The starting design is a 63-residue minibinder whose three helices lie against a largely helical surface of its target, an ArsR family DNA-binding transcriptional regulator from Pseudomonadota.

Target: MEMKTAARALTAIGNESRLLVYRMLIEAGPAGLAAGKLAELAGMPPSSLSFHLKELVHADLLESRQEGRFVIYAAKYQTMTDLIGFLTDNCCGGNPCMPVAEQCCNTQSAPRA

Starting design: SRRERIEKLIEELMKELPSDMIYEVLETLEWIWFEEMGGGNPEFAREFIRMMREILEELEERS

Co-folded model of the target and the binder:
């Protein structure tokens, strides 16, 4: 992931309404939520929600699919995985991951033997 | 350097967003990292986000 891509993703959720919607979809998990349900839960007009959803999809933070007559939106977790990889320099790449921690990988499962 | 790359990212965010929104974005990143991706190391995520907040505070002082 490039710096500009990371900055655009984070900027896209740097709006109170879009951040709310994004957090709801993260909490909903891979199943996602229909646009109508999202509008109800967020307490916003459907036209405003539609605009925010388009912005978040354009930033690659959400994906959509059709299930029957409903459009379902879900968080695109691969984008967040890539963002974390960008921030941490994909850990264990030969450099210290963080100045204060030697736990460079997100799966530090092995205890020190 | 990773710190320099993160500092540059936060500088880019400050061009588009007020600092209070950047703080909320960082809190959301920490929450996502904890809940969805950091099954093995929540301390790493917490410390990393703390570093990002510190950099934002430093950059705010320069502006």
């Amino acid at each position: 992931m490039e710096m500009k891509t990371a900055a655009r993703a984070l900027t896209a959720i740097g709006n109170e309404s879009r951040l709310l919607v994004y957090r709801m979809l993260i909490e909903a998990g891979p199943a996602g939520l229909a646009a109508g349900k999202l509008a109800e839960l967020a307490g916003m007009p459907p036209s405003s929600l539609s605009f925010h959803l388009k912005e978040l999809v354009h930033a690659d933070l959400l994906e959509s699919r059709q299930e029957g007559r409903f459009v379902i939106y879900a968080a695109k977790y691969q984008t967040m995985t890539d963002l974390i990889g960008f921030l941490t320099d994909n850990c264990c790449g030969g450099n210290p991951c963080m100045p204060v921690a030697e736990q460079c990988c997100n799966t530090q499962s092995a205890p020190r033997a | 350097s990773r710190r320099e790359r993160i500092e540059k990212l936060i500088e880019e965010l400050m061009k588009e967003l007020p600092s209070d929104m950047i703080y909320e974005v960082l809190e959301t990143l920490e929450w996502i990292w904890f809940e969805e991706m950091g099954g093995g190391n929540p301390e790493f995520a917490r410390e990393f986000i703390r570093m990002m907040r510190e950099i934002l505070e430093e950059l705010e002082e320069r502006s």

Binder helix 1 runs along target Met3 to Thr11 and also reaches Phe86 to Asp89. Helix 2 covers a mostly hydrophobic patch including target Ile26, Met80 and Ile84, while helix 3 rests on target Leu87 and Thr88. All structures and binding effects here, however plausible, are computed rather than measured. Each mutant carries binder swaps and is compared with the baseline, the best design so far.

Q: Binder Leu13 packs against target Ala7 and Leu10. Is the L13W mutant predicted to bind more strongly?

A: No, far more weakly. Trp13 keeps only target Leu10, and binder Val25 loses that same partner. The bulky indole probably crowds a site that suits leucine.

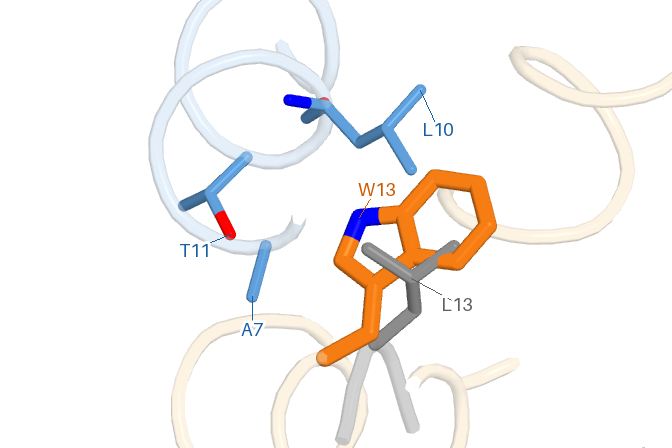
L13W beside target Ala7, Leu10 and Thr11, with the old side chain gray, the new one orange and target residues blue. Here and below, any dashes link polar atoms that lie close in one sampled model; the text goes by what most predictions agree on, which may be fewer bonds.

Q: Binder Arg5 touches target Met3, Phe86 and Asp89 and hydrogen-bonds to the Phe86 and Leu87 backbone; binder Glu16 touches target Thr11. Is R5K+E16K a gain, a loss or neutral for binding?

A: A predicted gain, and the new baseline. Lys5 gives up the Leu87 hydrogen bond, but both it and binder Arg2 form salt bridges with target Asp89. Lys16 stays on Thr11. Charge pairing may help, though neither swap is tested alone.

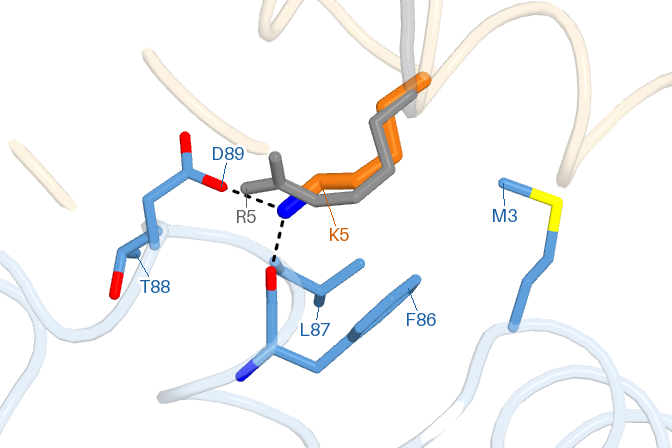
R5K with target Met3, Phe86, Leu87 and Asp89.

Q: Binder Leu17 contacts target Thr11 and Gly14, and binder Phe44 contacts target Thr88 and Pro99. Which way does L17M+F44V shift affinity?

A: Downward, in the prediction. Met17 keeps both partners, while Val44 trades its pair for target Cys104. Losing the broad aromatic ring is a plausible cause, but the swaps are not separated.

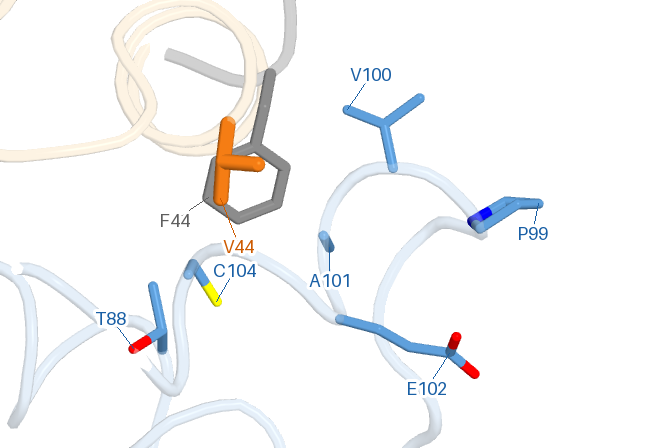
F44V with target Thr88, Pro99 and Cys104.

Q: Binder Ile32 sits against target Tyr22, Ile26 and Met80, with Phe44 as before. If we make I32W+F44A, do we lose affinity?

A: Yes, predicted affinity falls sharply. Trp32 leaves target Tyr22 and reaches Tyr77 and Ile84, and Ala44 touches only target Met98. Binder Thr28 loses its hydrogen bond to target Arg23, and binder Met37 leaves target Met80 and Thr81. Crowding at one site and lost packing at the other could both contribute.

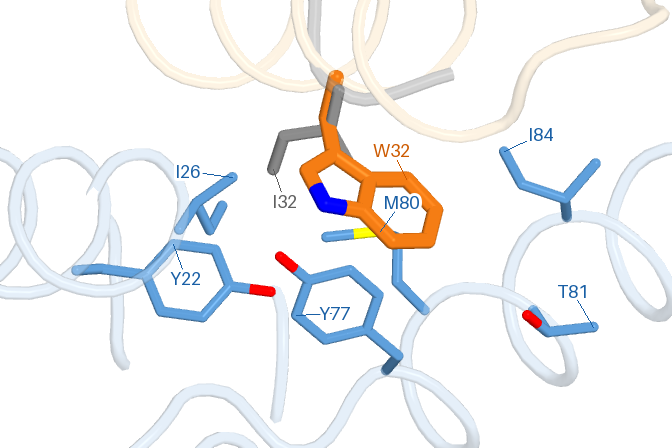
I32W with target Tyr22, Ile26, Tyr77, Met80 and Ile84.

Q: Binder Phe48 rests on target Leu87 and Thr88. Is F48T a stronger binder?

A: No, it is expected to bind about as well, so the baseline stays. Thr48 still reaches Leu87, suggesting that the full ring is dispensable here.

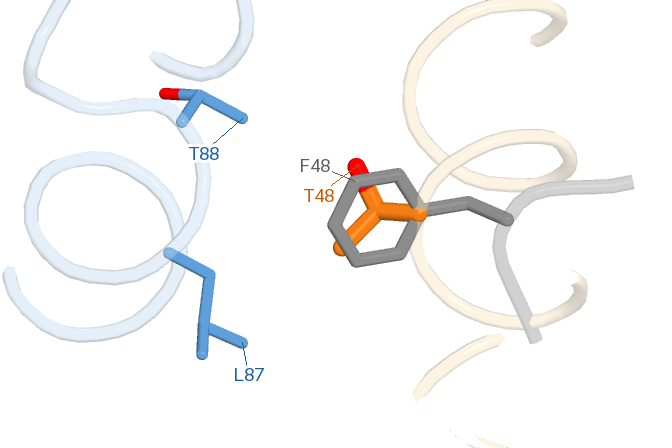
F48T with target Leu87 and Thr88.

Q: Binder Leu29 only grazes target Met80, Leu83, Ile84 and Leu87, and binder Glu36 lies on target Ile26. Would you label L29I+E36I gain, loss or neutral?

A: Gain, as modelled, and both swaps join the baseline. Ile29 packs against target Leu10, Ile36 keeps Ile26, and binder Phe44 now meets target Cys92. Isoleucine probably suits the greasy Ile26 better than a carboxylate does, though either swap could be responsible.

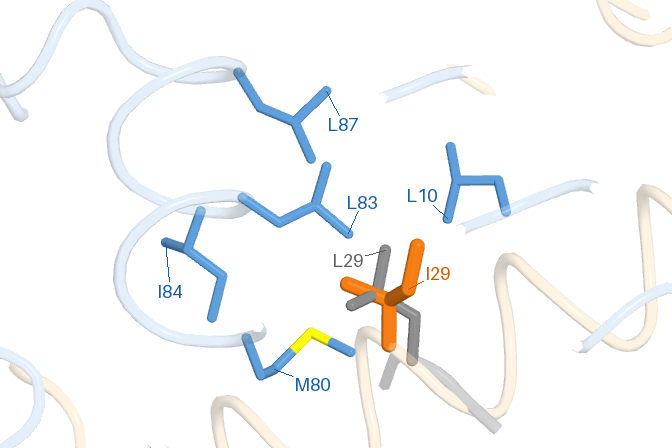
L29I with target Leu10, Met80, Leu83, Ile84 and Leu87.

Q: Binder Phe44 now leans on target Cys92. In which direction does F44R move affinity?

A: Down, by the computation. Arg44 hardly reaches Cys92. A flexible, charged side chain seems a poor substitute for the ring's nonpolar packing.

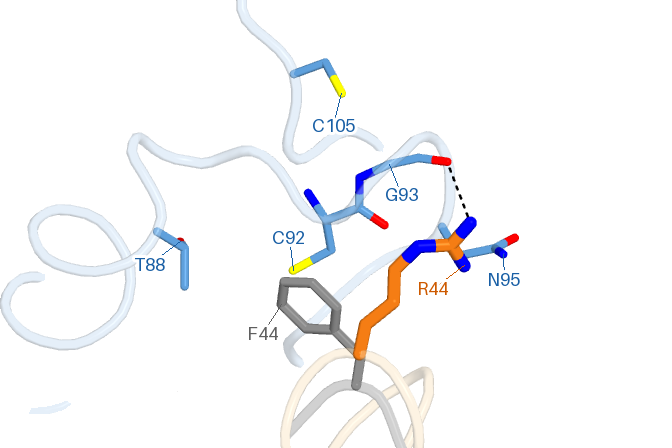
F44R with target Thr88 and Cys92.

Q: Binder Leu9 nestles among target Met3, Ala6, Ala7 and Leu10, and Phe44 still meets target Cys92. Does L9I+F44R cost affinity?

A: Yes, the predicted loss is large. Ile9 keeps only Met3 and adds target Phe86, while Arg44 finds no steady partner. The drop exceeds that of F44R alone, suggesting that isoleucine, which branches closer to the backbone, fits this pocket poorly.

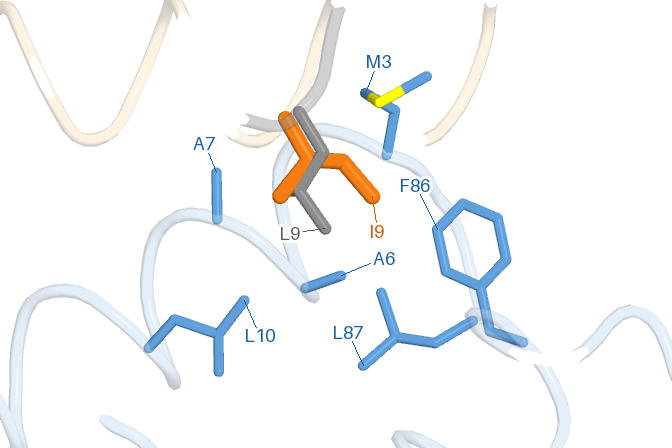
L9I with target Met3, Ala6, Ala7, Leu10 and Phe86.

Q: Binder Gly40, in a loop, has no lasting target contact, while Phe48 covers target Leu87 and Thr88. Does G40P+F48Q bind more strongly?

A: No, it is computed to be weaker. Pro40 picks up target Cys97 and Met98, but Gln48 loses both partners. Leaving Leu87, which threonine still touched, may matter, as may stiffening the loop.

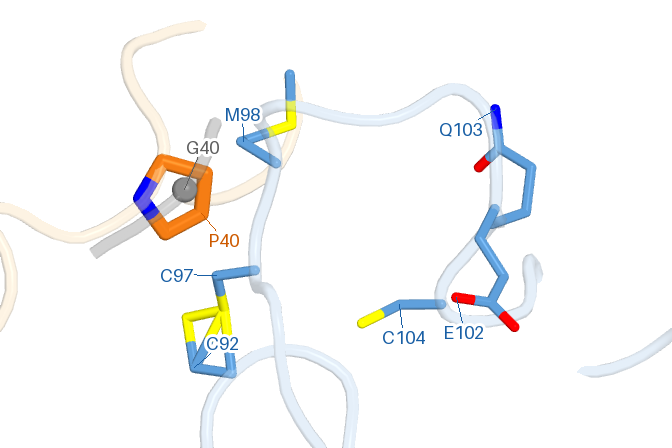
G40P with target Cys97 and Met98.

Q: Binder Gly39, in the same loop, just brushes target Met98. Is G39A a gain, a loss or neutral?

A: A modelled gain, carried into the baseline. Ala39 has no steady target partner, so contacts do not explain the result. Alanine may restrict the loop to a useful shape.

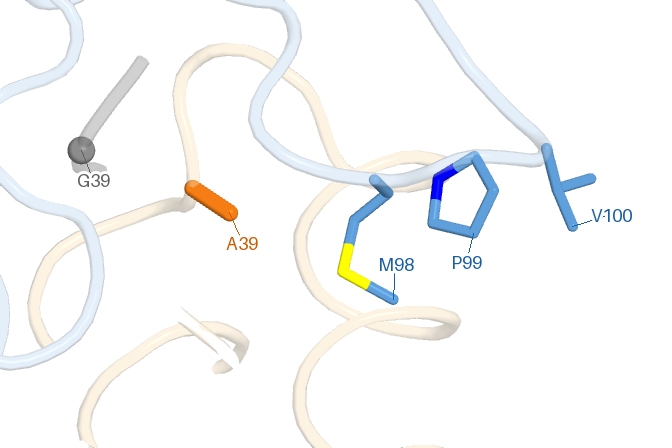
G39A with target Met98, Pro99 and Val100.

Q: In this baseline, binder Phe44 packs against target Thr88 and Cys91. Where does F44R take affinity here?

A: Downward; affinity likely drops. Arg44 holds no steady contact, again suggesting that the ring is useful even as its partners vary.

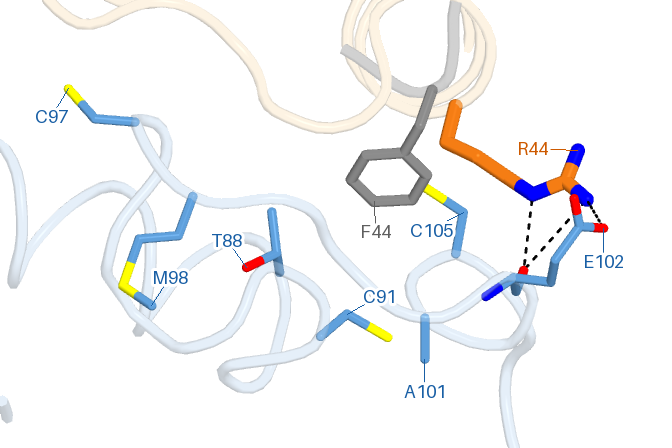
F44R with target Thr88, Cys91 and Cys97.

Q: Binder Trp33 spans target Ile84 and Thr88. If we make W33H, do we lose affinity?

A: Yes, a great deal in the prediction. His33 keeps Ile84 but misses Thr88. The smaller, more polar ring probably cannot cover the same surface.

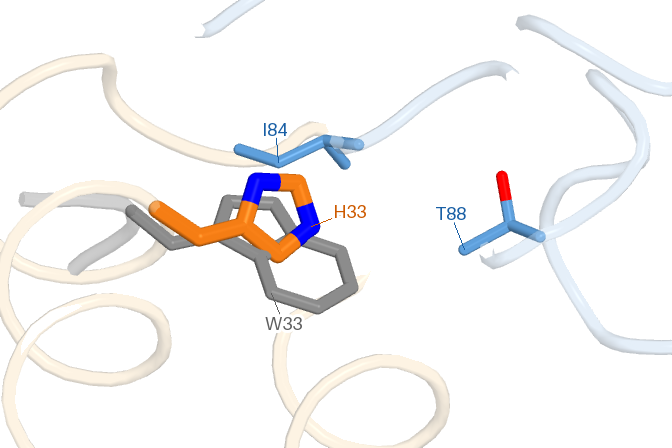
W33H with target Ile84 and Thr88.

Q: Binder Ile6 touches target Leu87. Is the I6T mutant a stronger binder?

A: No, it is predicted to be much weaker. Thr6 loses Leu87 and the binder shifts position, with its Arg2 and Trp33 no longer packing against target Thr88. This small hydrophobic contact may help seat the whole binder.

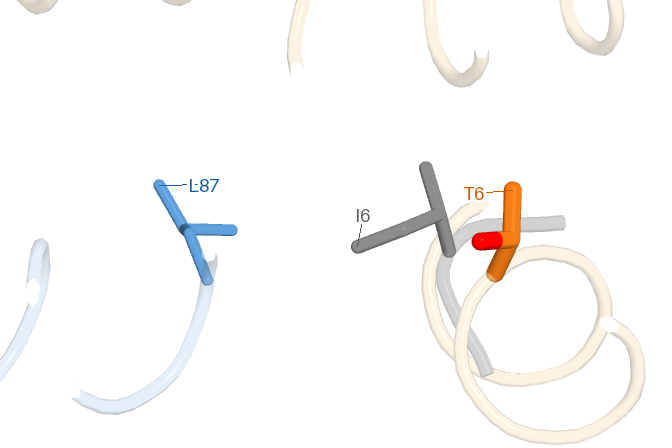
I6T with target Leu87.

Q: Binder Arg2 packs against target Thr88, hydrogen-bonds to its backbone and forms a salt bridge with Asp89; Phe44 contacts target Thr88 and Cys91. Is R2I+F44E a gain, a loss or neutral?

A: A computed loss. Ile2 merely touches Asp89, and Glu44 only skims target Asn106. Polar bonds and aromatic packing disappear together, so either swap may be the cause.

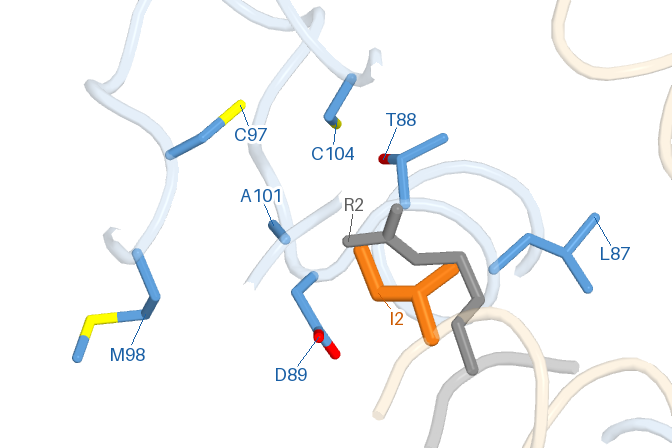
R2I with target Leu87, Thr88 and Asp89.

Q: Binder Leu9 contacts target Met3, Ala6, Ala7 and Leu10, and Trp33 contacts target Ile84 and Thr88. Which way does L9I+W33H push affinity?

A: Steeply down, as modelled. Ile9 again touches only target Met3 and Phe86, and His33 only Ile84. W33H alone was enough for a large drop, so the share of L9I is unclear.

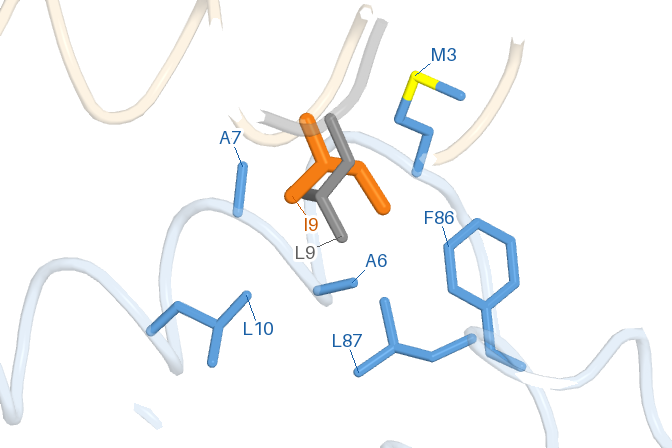
L9I with target Met3, Ala6, Ala7, Leu10 and Phe86.

Q: Binder Leu9 has those same partners, and Gly40 has no steady one. Do we give up affinity with L9I+G40P?

A: Yes, predicted affinity falls. Ile9 once more leaves target Ala6, Ala7 and Leu10, and Pro40 gains no lasting contact. This fits a preference for leucine, though proline may also contribute.

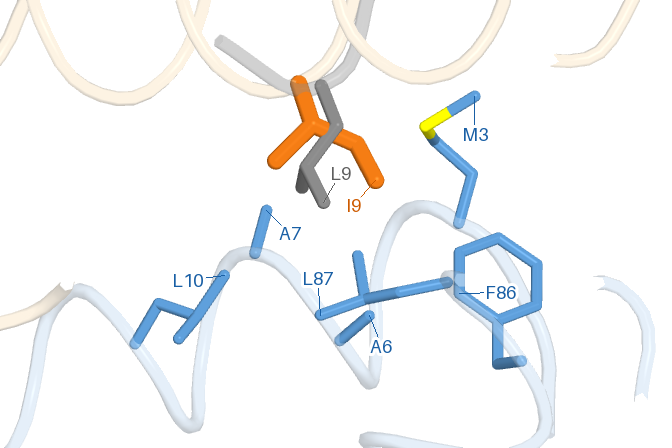
L9I with target Met3, Ala6, Ala7, Leu10 and Phe86.

Q: Binder Arg2 engages target Thr88 and Asp89, and binder Lys8 touches target Met3. Is R2Q+K8E a stronger binder?

A: No, predicted binding is about the same, and the baseline stands. Gln2 keeps its Thr88 contacts and replaces the salt bridge with a hydrogen bond to Asp89. Glu8 still touches Met3, so charge seems secondary at both positions.

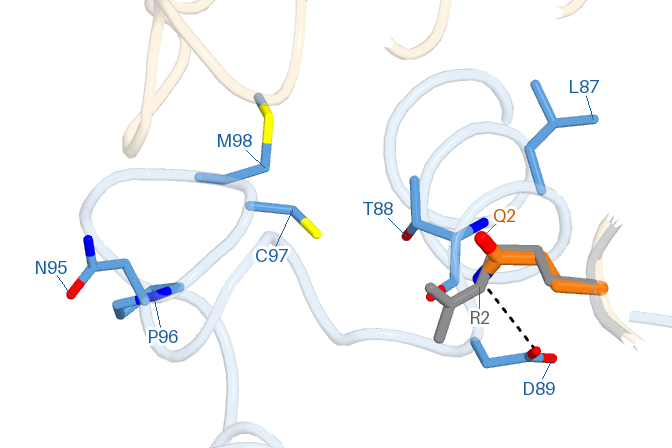
R2Q with target Leu87, Thr88 and Asp89.

Q: Starting again from binder Arg2 on target Thr88 and Asp89, is R2Q alone a gain, a loss or neutral?

A: Neutral in the prediction, leaving the baseline unchanged. Gln2 makes no bond to Asp89 here but keeps its packing and backbone hydrogen bond at Thr88, which appear sufficient.

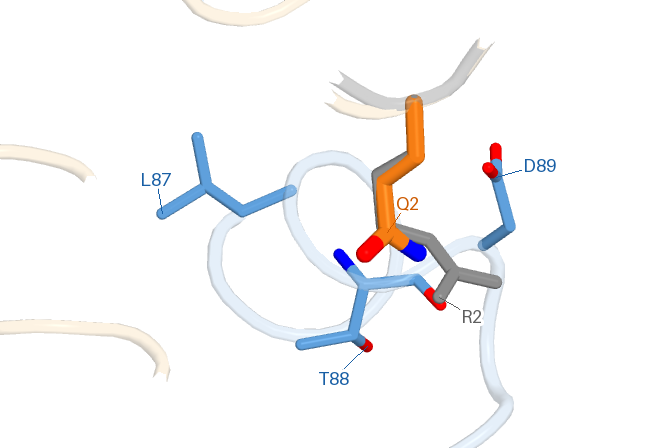
R2Q with target Leu87, Thr88 and Asp89, the old binder laid onto the new pose.

The best design overall carries R5K+E16K+L29I+E36I+G39A. It is predicted to bind far better than the start, with a confidently modelled interface.

Final design: SRREKIEKLIEELMKKLPSDMIYEVLETIEWIWFEIMGAGNPEFAREFIRMMREILEELEERS

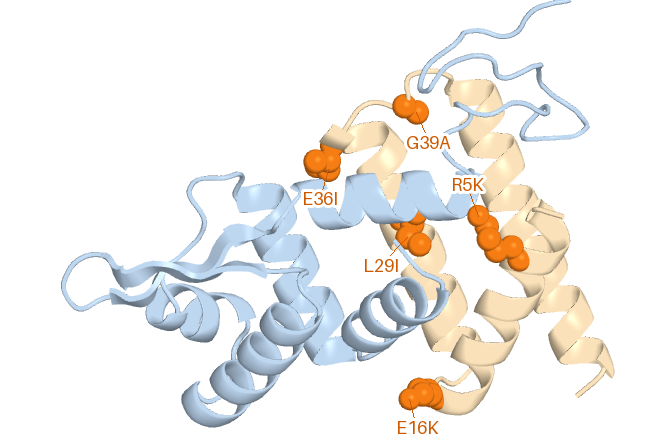
The whole final complex, target pale blue and binder pale orange, with side chains that differ from the start as orange spheres.

The predictions favor well-fitted hydrophobic side chains across this target. On helix 1, that means binder Ile6 against target Leu87, and Leu9 and Leu13 beside target Leu10. Further along, they favor binder Trp33 over target Ile84 and Thr88, Phe44 near target Thr88 and Cys91, and probably Ile32 against target Tyr22, Ile26 and Met80.

Binder Ile29 and Ile36 are favored as a pair, as are Lys5, beside target Asp89, and Lys16. Alanine beats glycine at binder position 39. Position 2 accepts arginine or glutamine, both able to hydrogen-bond to the target's Thr88 backbone, while position 8 tolerates glutamate alongside Gln2, and position 48 tolerates threonine.

The predictions argue against tryptophan at binder position 13, more polar replacements at 6 and 33, and arginine at 44. On evidence from combined swaps only, they also discourage isoleucine at 9, tryptophan at 32, proline at 40, and small or acidic residues at 44.